The starting design is a 126-residue nanobody modelled against a DUF433 domain-containing protein from Agromyces.

Starting design: EVQLVESGGGVVQPGGSLRLSCAASGFNYSAIWSYWYRQAAGIERELIASIRDDGTIHYVKSVKGRFTISRDNSENTMYLQMNSLRAEDTGLYYCAKAYRIYLGGGSSNFVFRLYWGQGTLVTVSS

Target: MKATEPRLTRAVVEWTGWGTAPVPVRDDARVIARFGATAGPALVKAARRLEADYTGCSAEFRTRHPELGVDAVEALAWANAHDTL

Predicted complex (target, then binder):
Amino acid sequence: MKATEPRLTRAVVEWTGWGTAPVPVRDDARVIARFGATAGPALVKAARRLEADYTGCSAEFRTRHPELGVDAVEALAWANAHDTL
Amino acid sequence: EVQLVESGGGVVQPGGSLRLSCAASGFNYSAIWSYWYRQAAGIERELIASIRDDGTIHYVKSVKGRFTISRDNSENTMYLQMNSLRAEDTGLYYCAKAYRIYLGGGSSNFVFRLYWGQGTLVTVSS
């Protein structure tokens, strides 16, 4: 059974602003402040890679990233919709 | 497909008021976020107000205290009450809504889509 990544899930949600911001924000500084100078930058890089890998289909993405909680996938889907207009 | 139609724009003197409406049709889905944007000539479209499905509201600094966003879910209509209007409020006002659309096969199969209206013109001049 694959391990879940609850810190990565939370970092994606914080980075995008899902649930707190009206539009996606992609806020590196917020993640670094939340998770610290050691873990924060690595989580930002992971969030950027996940966003770049998101293709617009949540089910397909969850198949490729079973470690992510639903909230992170929702955050990325939401951010993607705002970019594709 | 969702259609959004704005209304209520017009010409008004500085200090005046207008009430904009955004009527949505096409789906029985509720929007997660609903937005008012405006665009002045030669400027990129800017977000000015938003309301989330849980009732959370956001305004940009330039309109806070003068504009009020509200909605009537029974009529699928969103409003923007604009008071104390200024010349710099002149522009084309758009509503937009972000929907979560389920595609079948369970709750993890969805997309988000952002829909836009065509805009309603607000002119503030003496």

All structures and binding effects here are computed, not measured. Numbering runs sequentially along each chain, not by an antibody scheme.

The binder's CDR1 and nearby residues meet a target loop running from W18 to V23, while CDR3 lies along helices carrying target S58, E74, W78 and H82. Each design mutates the binder and is compared with the baseline, the best design so far.

## Design 1: L114->Q

Q: Binder L114, in CDR3, rests against target H82. Could you say whether L114->Q is favourable for binding?

A: No, it is predicted to be unfavourable. No reliable pose emerges, but polar glutamine may cover the histidine ring less well.

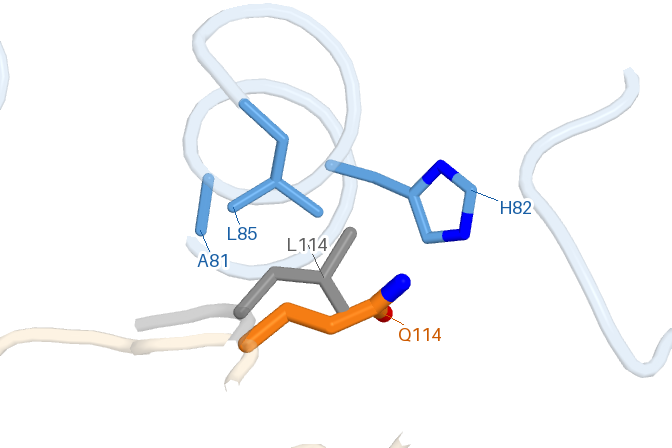
L114->Q near target A81, H82 and L85, with the old side chain gray, the new one orange and target residues blue. These views use one predicted model apiece and draw its polar contacts as dashes; the text counts only contacts that most of the models share.

## Design 2: F110->S

Q: Binder F110, in CDR3, touches target S58, V73, E74 and A77, with a backbone hydrogen bond to S58. What does F110->S do to affinity?

A: It reduces predicted affinity. The binder's placement becomes uncertain, and serine is probably too small to cover this patch.

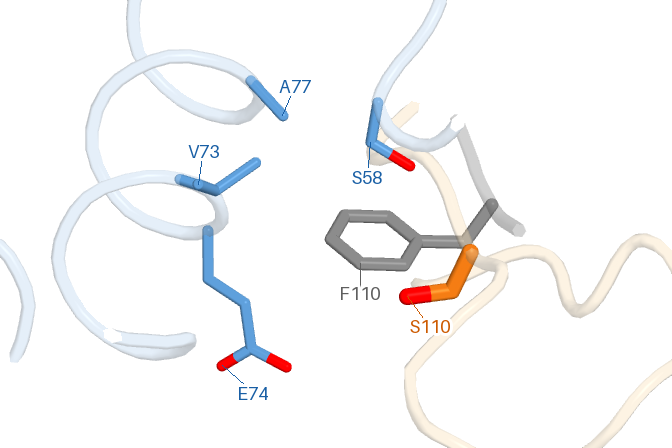
F110->S beside target S58, V73, E74 and A77.

## Design 3: S50->V

Q: Binder S50, in CDR2, only grazes target P22. Would S50->V be worth keeping?

A: No, predicted binding declines, and the complex has no dependable pose. So faint an original contact does not explain the loss.

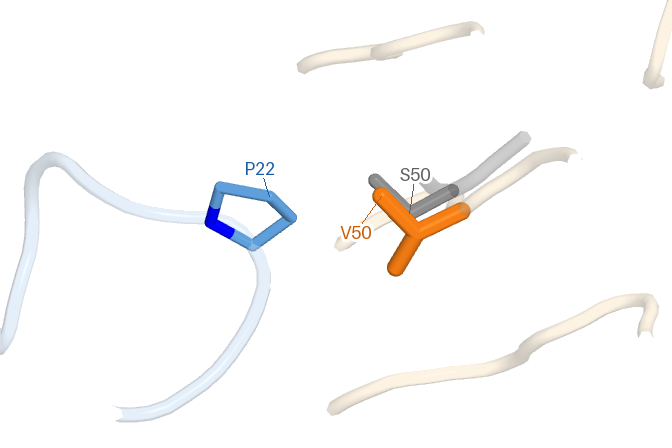
S50->V beside target P22.

## Design 4: Y35->F

Q: Binder Y35, in CDR1, lies against target P22, V23 and H82, hydrogen bonding to H82 and the P22 backbone. Does Y35->F make the binder stickier?

A: No, it is predicted to be far less sticky, with no settled pose. Phenylalanine lacks only the hydroxyl, which suggests those hydrogen bonds matter.

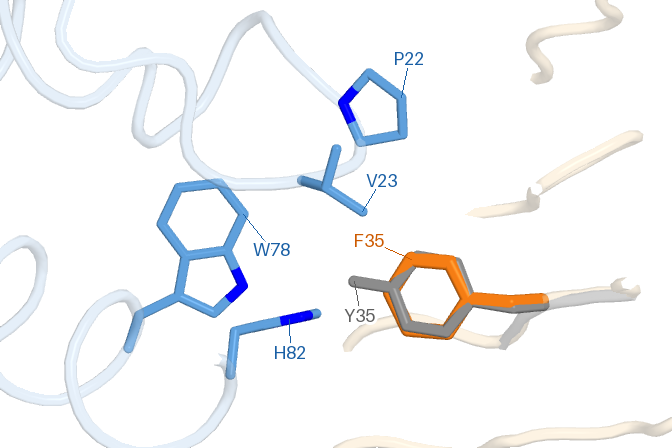
Y35->F laid onto the earlier pose, with target P22, V23, W78 and H82.

## Design 5: F110->D

Q: Binder F110 spans target S58, V73, E74 and A77. Is F110->D a favourable change?

A: No, it is computed to be strongly unfavourable. The pose is unresolved, but aspartate removes the ring and may also repel target E74.

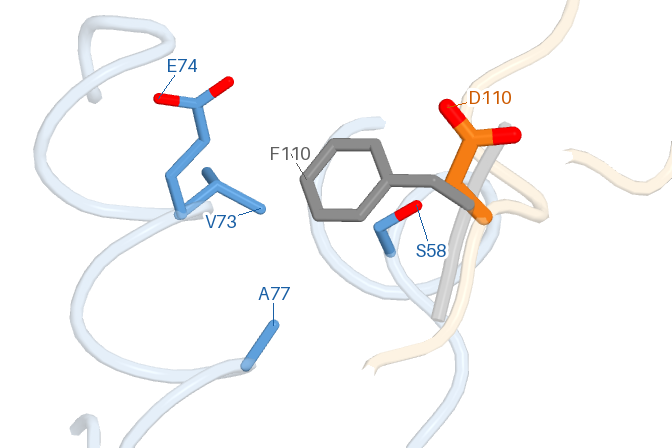
F110->D laid onto the earlier pose, with target S58, V73, E74 and A77.

## Design 6: F112->R

Q: Binder F112, in CDR3, nestles among target W18, A77 and W78. How does F112->R affect affinity?

A: Predicted affinity falls sharply. No trustworthy arrangement is found, plausibly because burying a charge among these nonpolar groups is costly.

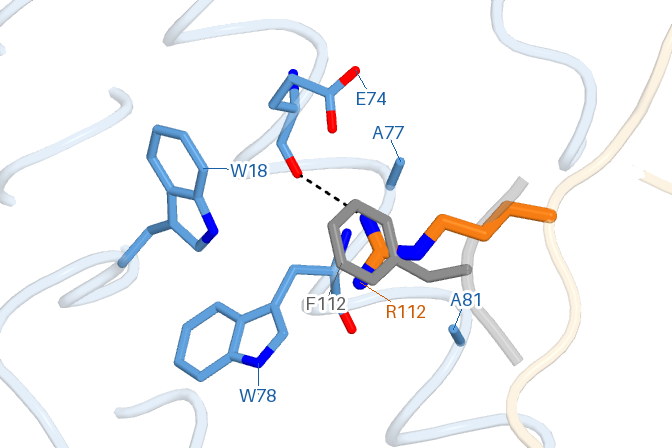
F112->R among target W18, E74, A77, W78 and A81.

## Design 7: R52->I

Q: Binder R52, in CDR2, brushes target W18 and G19. If R52->I were adopted, would it be worth keeping?

A: No, modelled binding declines greatly, and the placement is uncertain. Arginine's light contacts do not account for so large an effect.

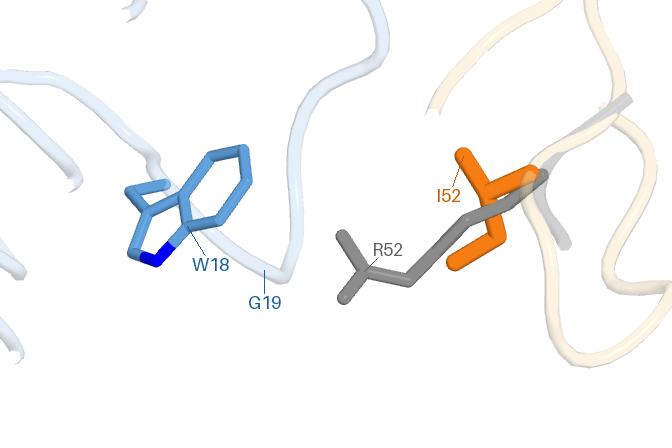
R52->I laid onto the earlier pose, with target W18 and G19.

## Design 8: W33->Y

Q: Binder W33, in CDR1, leans on target A21, P22 and W78. Does W33->Y make the binder stickier?

A: Yes, it is predicted to be stickier, and this replaces the starting design as the baseline. Y33 touches target W18, P22 and W78 and hydrogen bonds to the A21 backbone. Tyrosine probably helps by keeping aromatic contact while adding a polar tie to the loop.

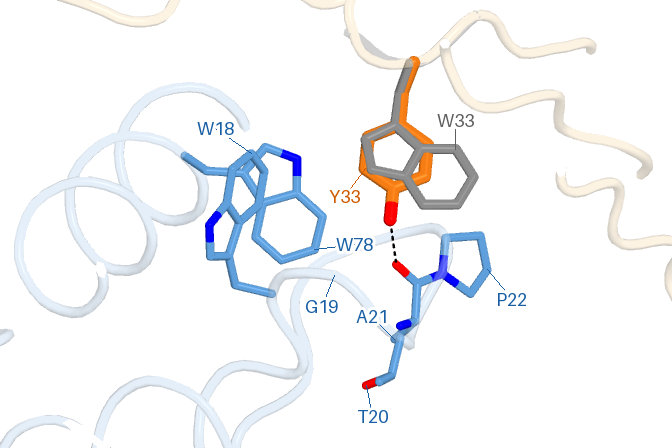
W33->Y beside target W18, A21, P22 and W78.

## Design 9: F110->W

Q: Binder F110 now contacts target S58, V73 and E74. Could you say whether F110->W is favourable?

A: No, the prediction is unfavourable. W110 reaches target A77 and adds a backbone-to-backbone hydrogen bond with S58, but leaves V73, while binder S108 loses contact with target R62. The larger ring may shift CDR3 in this setting.

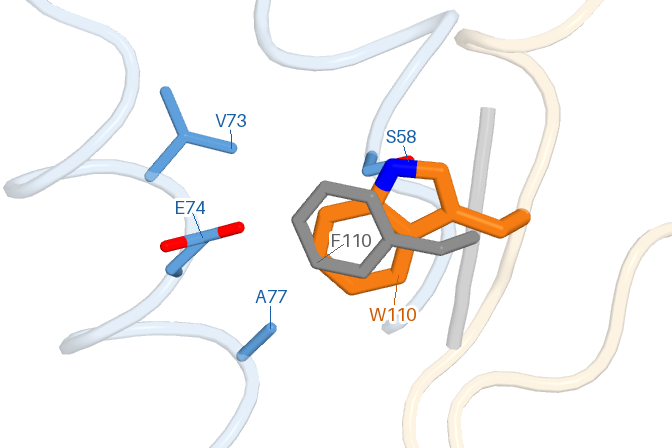
F110->W beside target S58, V73, E74 and A77.

## Design 10: Y35->L

Q: Binder Y35 touches target V23 and bridges the P22 backbone and H82 with hydrogen bonds. What does Y35->L do to affinity?

A: It greatly reduces computed affinity, leaving no credible pose. Leucine's side chain can make neither bond, so nonpolar bulk alone seems insufficient.

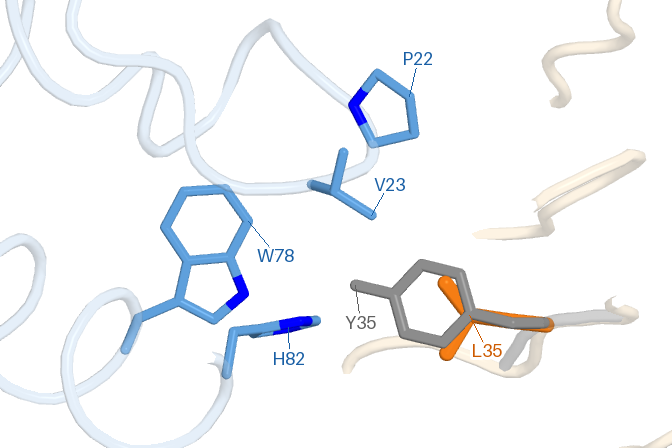
Y35->L laid onto the earlier pose, with target P22, V23, W78 and H82.

## Design 11: R100->K

Q: Binder R100, in CDR3, forms a salt bridge with target E74. Would R100->K be worth keeping?

A: Yes, predicted binding improves, and K100 joins the baseline. Lysine preserves the salt bridge and also lies against E74, perhaps because its slimmer tip fits more easily here.

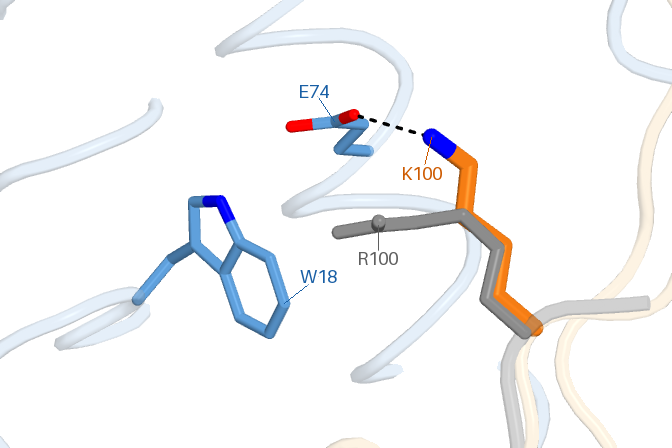
R100->K beside target W18 and E74.

## Design 12: A98->L

Q: Binder A98, in CDR3, makes no consistent contact with the target. Does A98->L make the binder stickier?

A: Yes, it is modelled as stickier, and L98 is carried forward. Leucine reaches target W78, probably filling a gap that alanine leaves open. Elsewhere, binder R52 gains a hydrogen bond to the target G19 backbone, while binder Y33 and F110 lose touch with target W18 and A77, respectively.

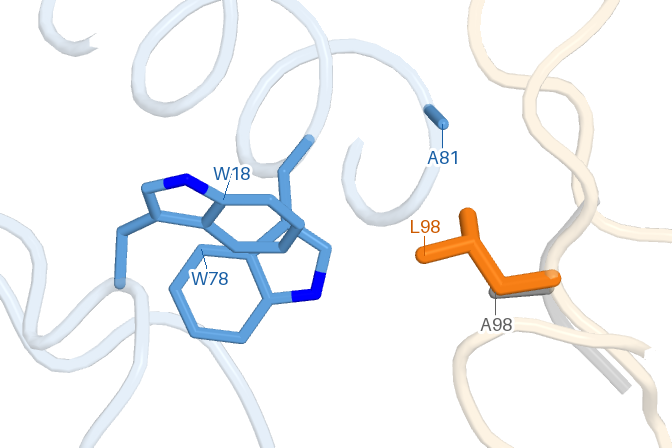
A98->L beside target W18, W78 and A81.

## Design 13: V111->S

Q: Binder V111, in CDR3, just skims target G56. Is V111->S favourable for binding?

A: It is predicted to be neutral, so V111 stays. Serine meets G56 just as lightly, suggesting that this side chain contributes little.

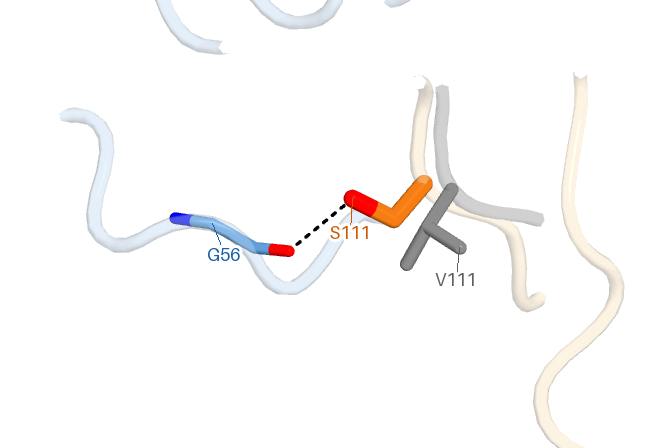
V111->S beside target G56.

## Design 14: K100->R

Q: Binder K100 pairs its charge with target E74. What does K100->R do to affinity?

A: It leaves predicted affinity about the same, and K100 stays. Arginine makes the same salt bridge. With binder L98 present either residue seems to serve, so lysine's earlier advantage may depend on its surroundings.

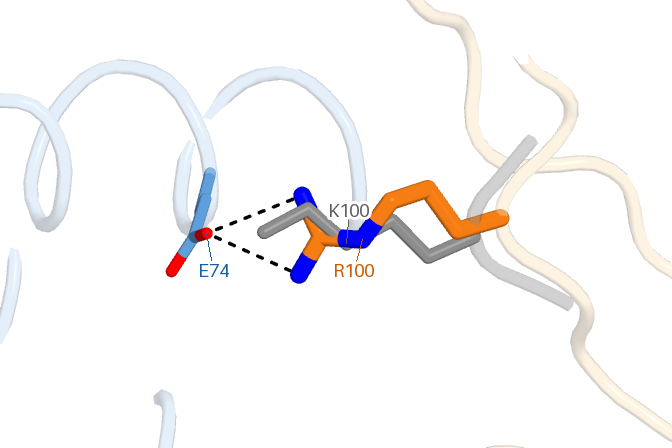
K100->R beside target E74.

## Design 15: F110->W

Q: Binder F110 meets target S58, V73 and E74 in a baseline that now includes L98 and K100. Would F110->W be worth keeping here?

A: Yes, computed binding improves, and W110 enters the baseline. It keeps those contacts and the backbone hydrogen bond to target S58, and adds A77. Unlike in design 9, it covers V73 and A77 together. The intervening mutations may help seat the larger ring, though neither can be credited alone.

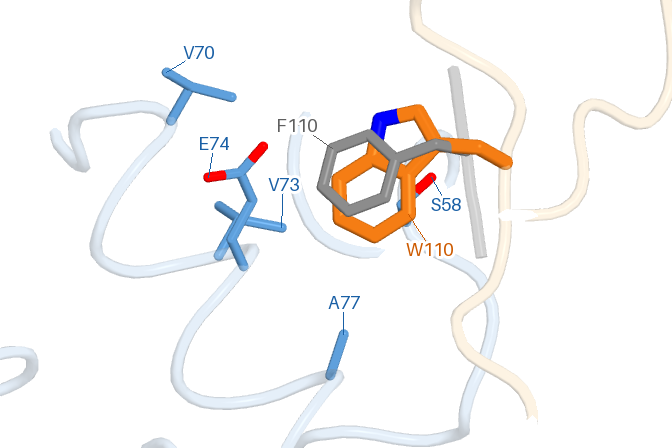
F110->W beside target S58, V70, V73, E74 and A77.

## Design 16: Y35->F

Q: Binder Y35 still hydrogen bonds to target H82 and the P22 backbone. Does Y35->F make this baseline stickier?

A: No, it is predicted to be less sticky. F35 touches target V23 and H82 but loses P22 and both hydrogen bonds. The penalty is smaller than in design 4, yet again points to the hydroxyl.

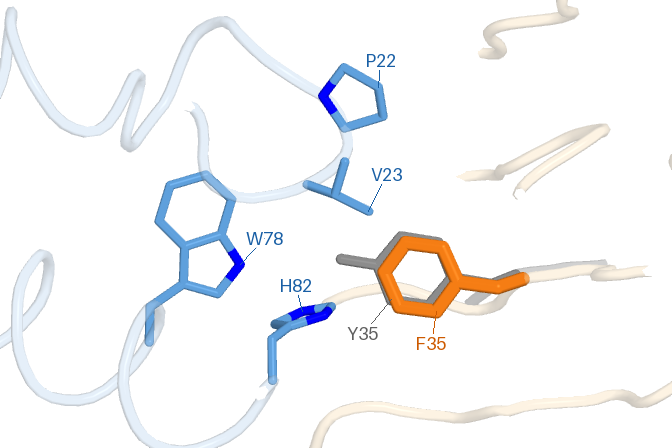
Y35->F beside target P22, V23, W78 and H82.

## Design 17: L98->F

Q: Binder L98 sits against target W78. Could you say whether L98->F is favourable?

A: No, it is computed to be unfavourable. Phenylalanine touches target W18 and H82 as well as W78, so contacts alone do not explain the loss. The rigid ring may crowd a space that suits leucine.

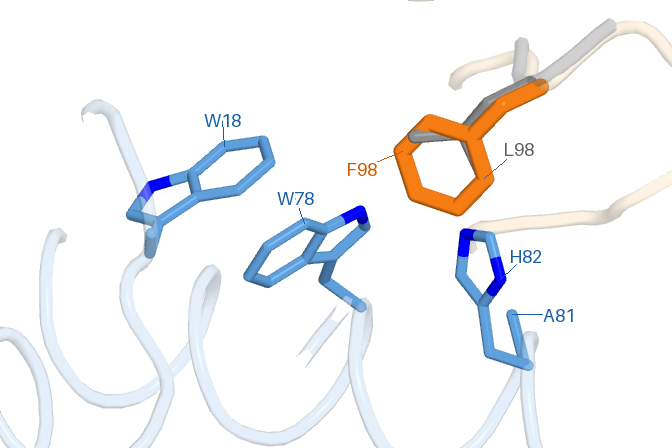
L98->F among target W18, W78, A81 and H82.

## Design 18: F112->M

Q: Binder F112 now contacts target W18, E74, A77 and W78. How does F112->M affect affinity?

A: Predicted affinity barely moves, so F112 stays. Methionine reaches the same residues. Given the loss with arginine, this site seems to need nonpolar bulk, though not necessarily a ring.

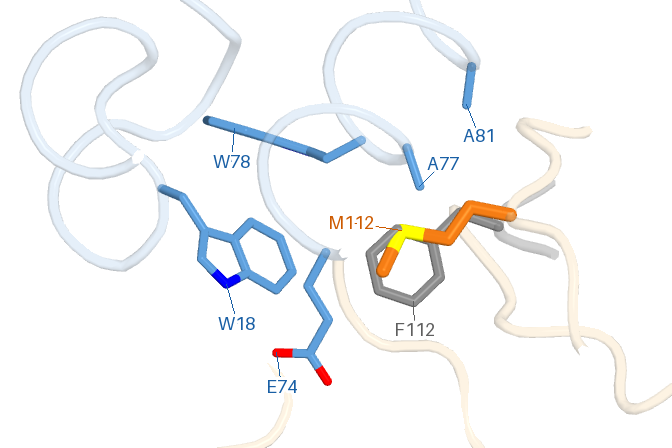
F112->M among target W18, E74, A77, W78 and A81.

## Design 19: L114->Y

Q: Binder L114 rests on target H82. Would L114->Y be worth keeping?

A: Not especially; modelled binding hardly changes, and L114 stays. Tyrosine hydrogen bonds to target W78 and touches A81, H82 and L85, but binder Y35 loses its hydrogen bond and contact with H82. The gains and losses may cancel.

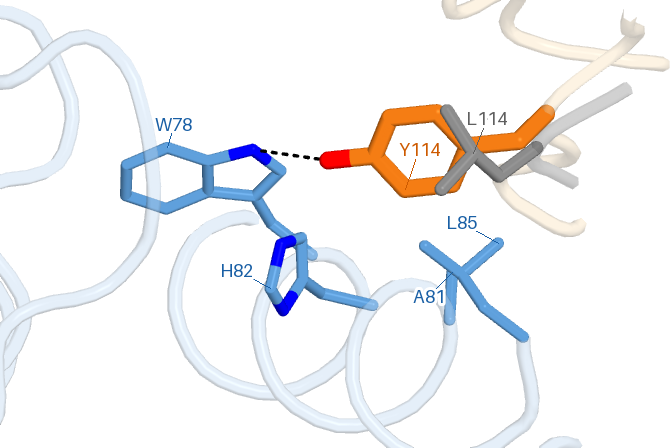
L114->Y beside target W78, A81, H82 and L85.

## The best design

Design 15 is the best overall, carrying W33->Y, A98->L, R100->K and F110->W. It is predicted to bind far better than the starting design, and its interface is modelled with confidence.

Final sequence: EVQLVESGGGVVQPGGSLRLSCAASGFNYSAIYSYWYRQAAGIERELIASIRDDGTIHYVKSVKGRFTISRDNSENTMYLQMNSLRAEDTGLYYCAKLYKIYLGGGSSNWVFRLYWGQGTLVTVSS

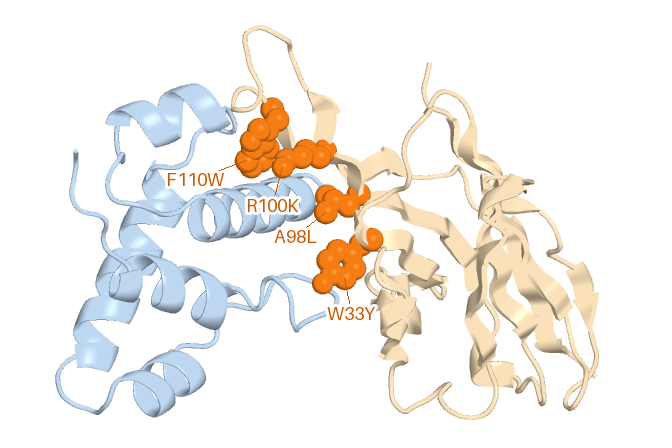
The whole final complex, with the target pale blue, the binder pale orange and side chains that differ from the start as orange spheres.

## What this target wants

Along the target loop from W18 to V23, the predictions favour tyrosines at binder positions 33 and 35, each offering a ring for contact and a hydroxyl for the target backbone. Y35 also ties in target H82. They favour keeping binder S50 and R52 too, although contacts explain this poorly.

Along the helices, they favour leucine at binder 98 against target W78, lysine or arginine at 100 opposite target E74, and phenylalanine or methionine at 112. Binder 110 does best with a large aromatic side chain, with tryptophan preferred in the design that carries L98 and K100. Leucine or tyrosine serves at binder 114, and 111 tolerates serine.

The changes predicted to weaken binding, and so best avoided, are loss of the hydroxyl at binder 35, valine at 50, isoleucine at 52, phenylalanine at 98, small polar or acidic residues at 110, arginine at 112 and glutamine at 114.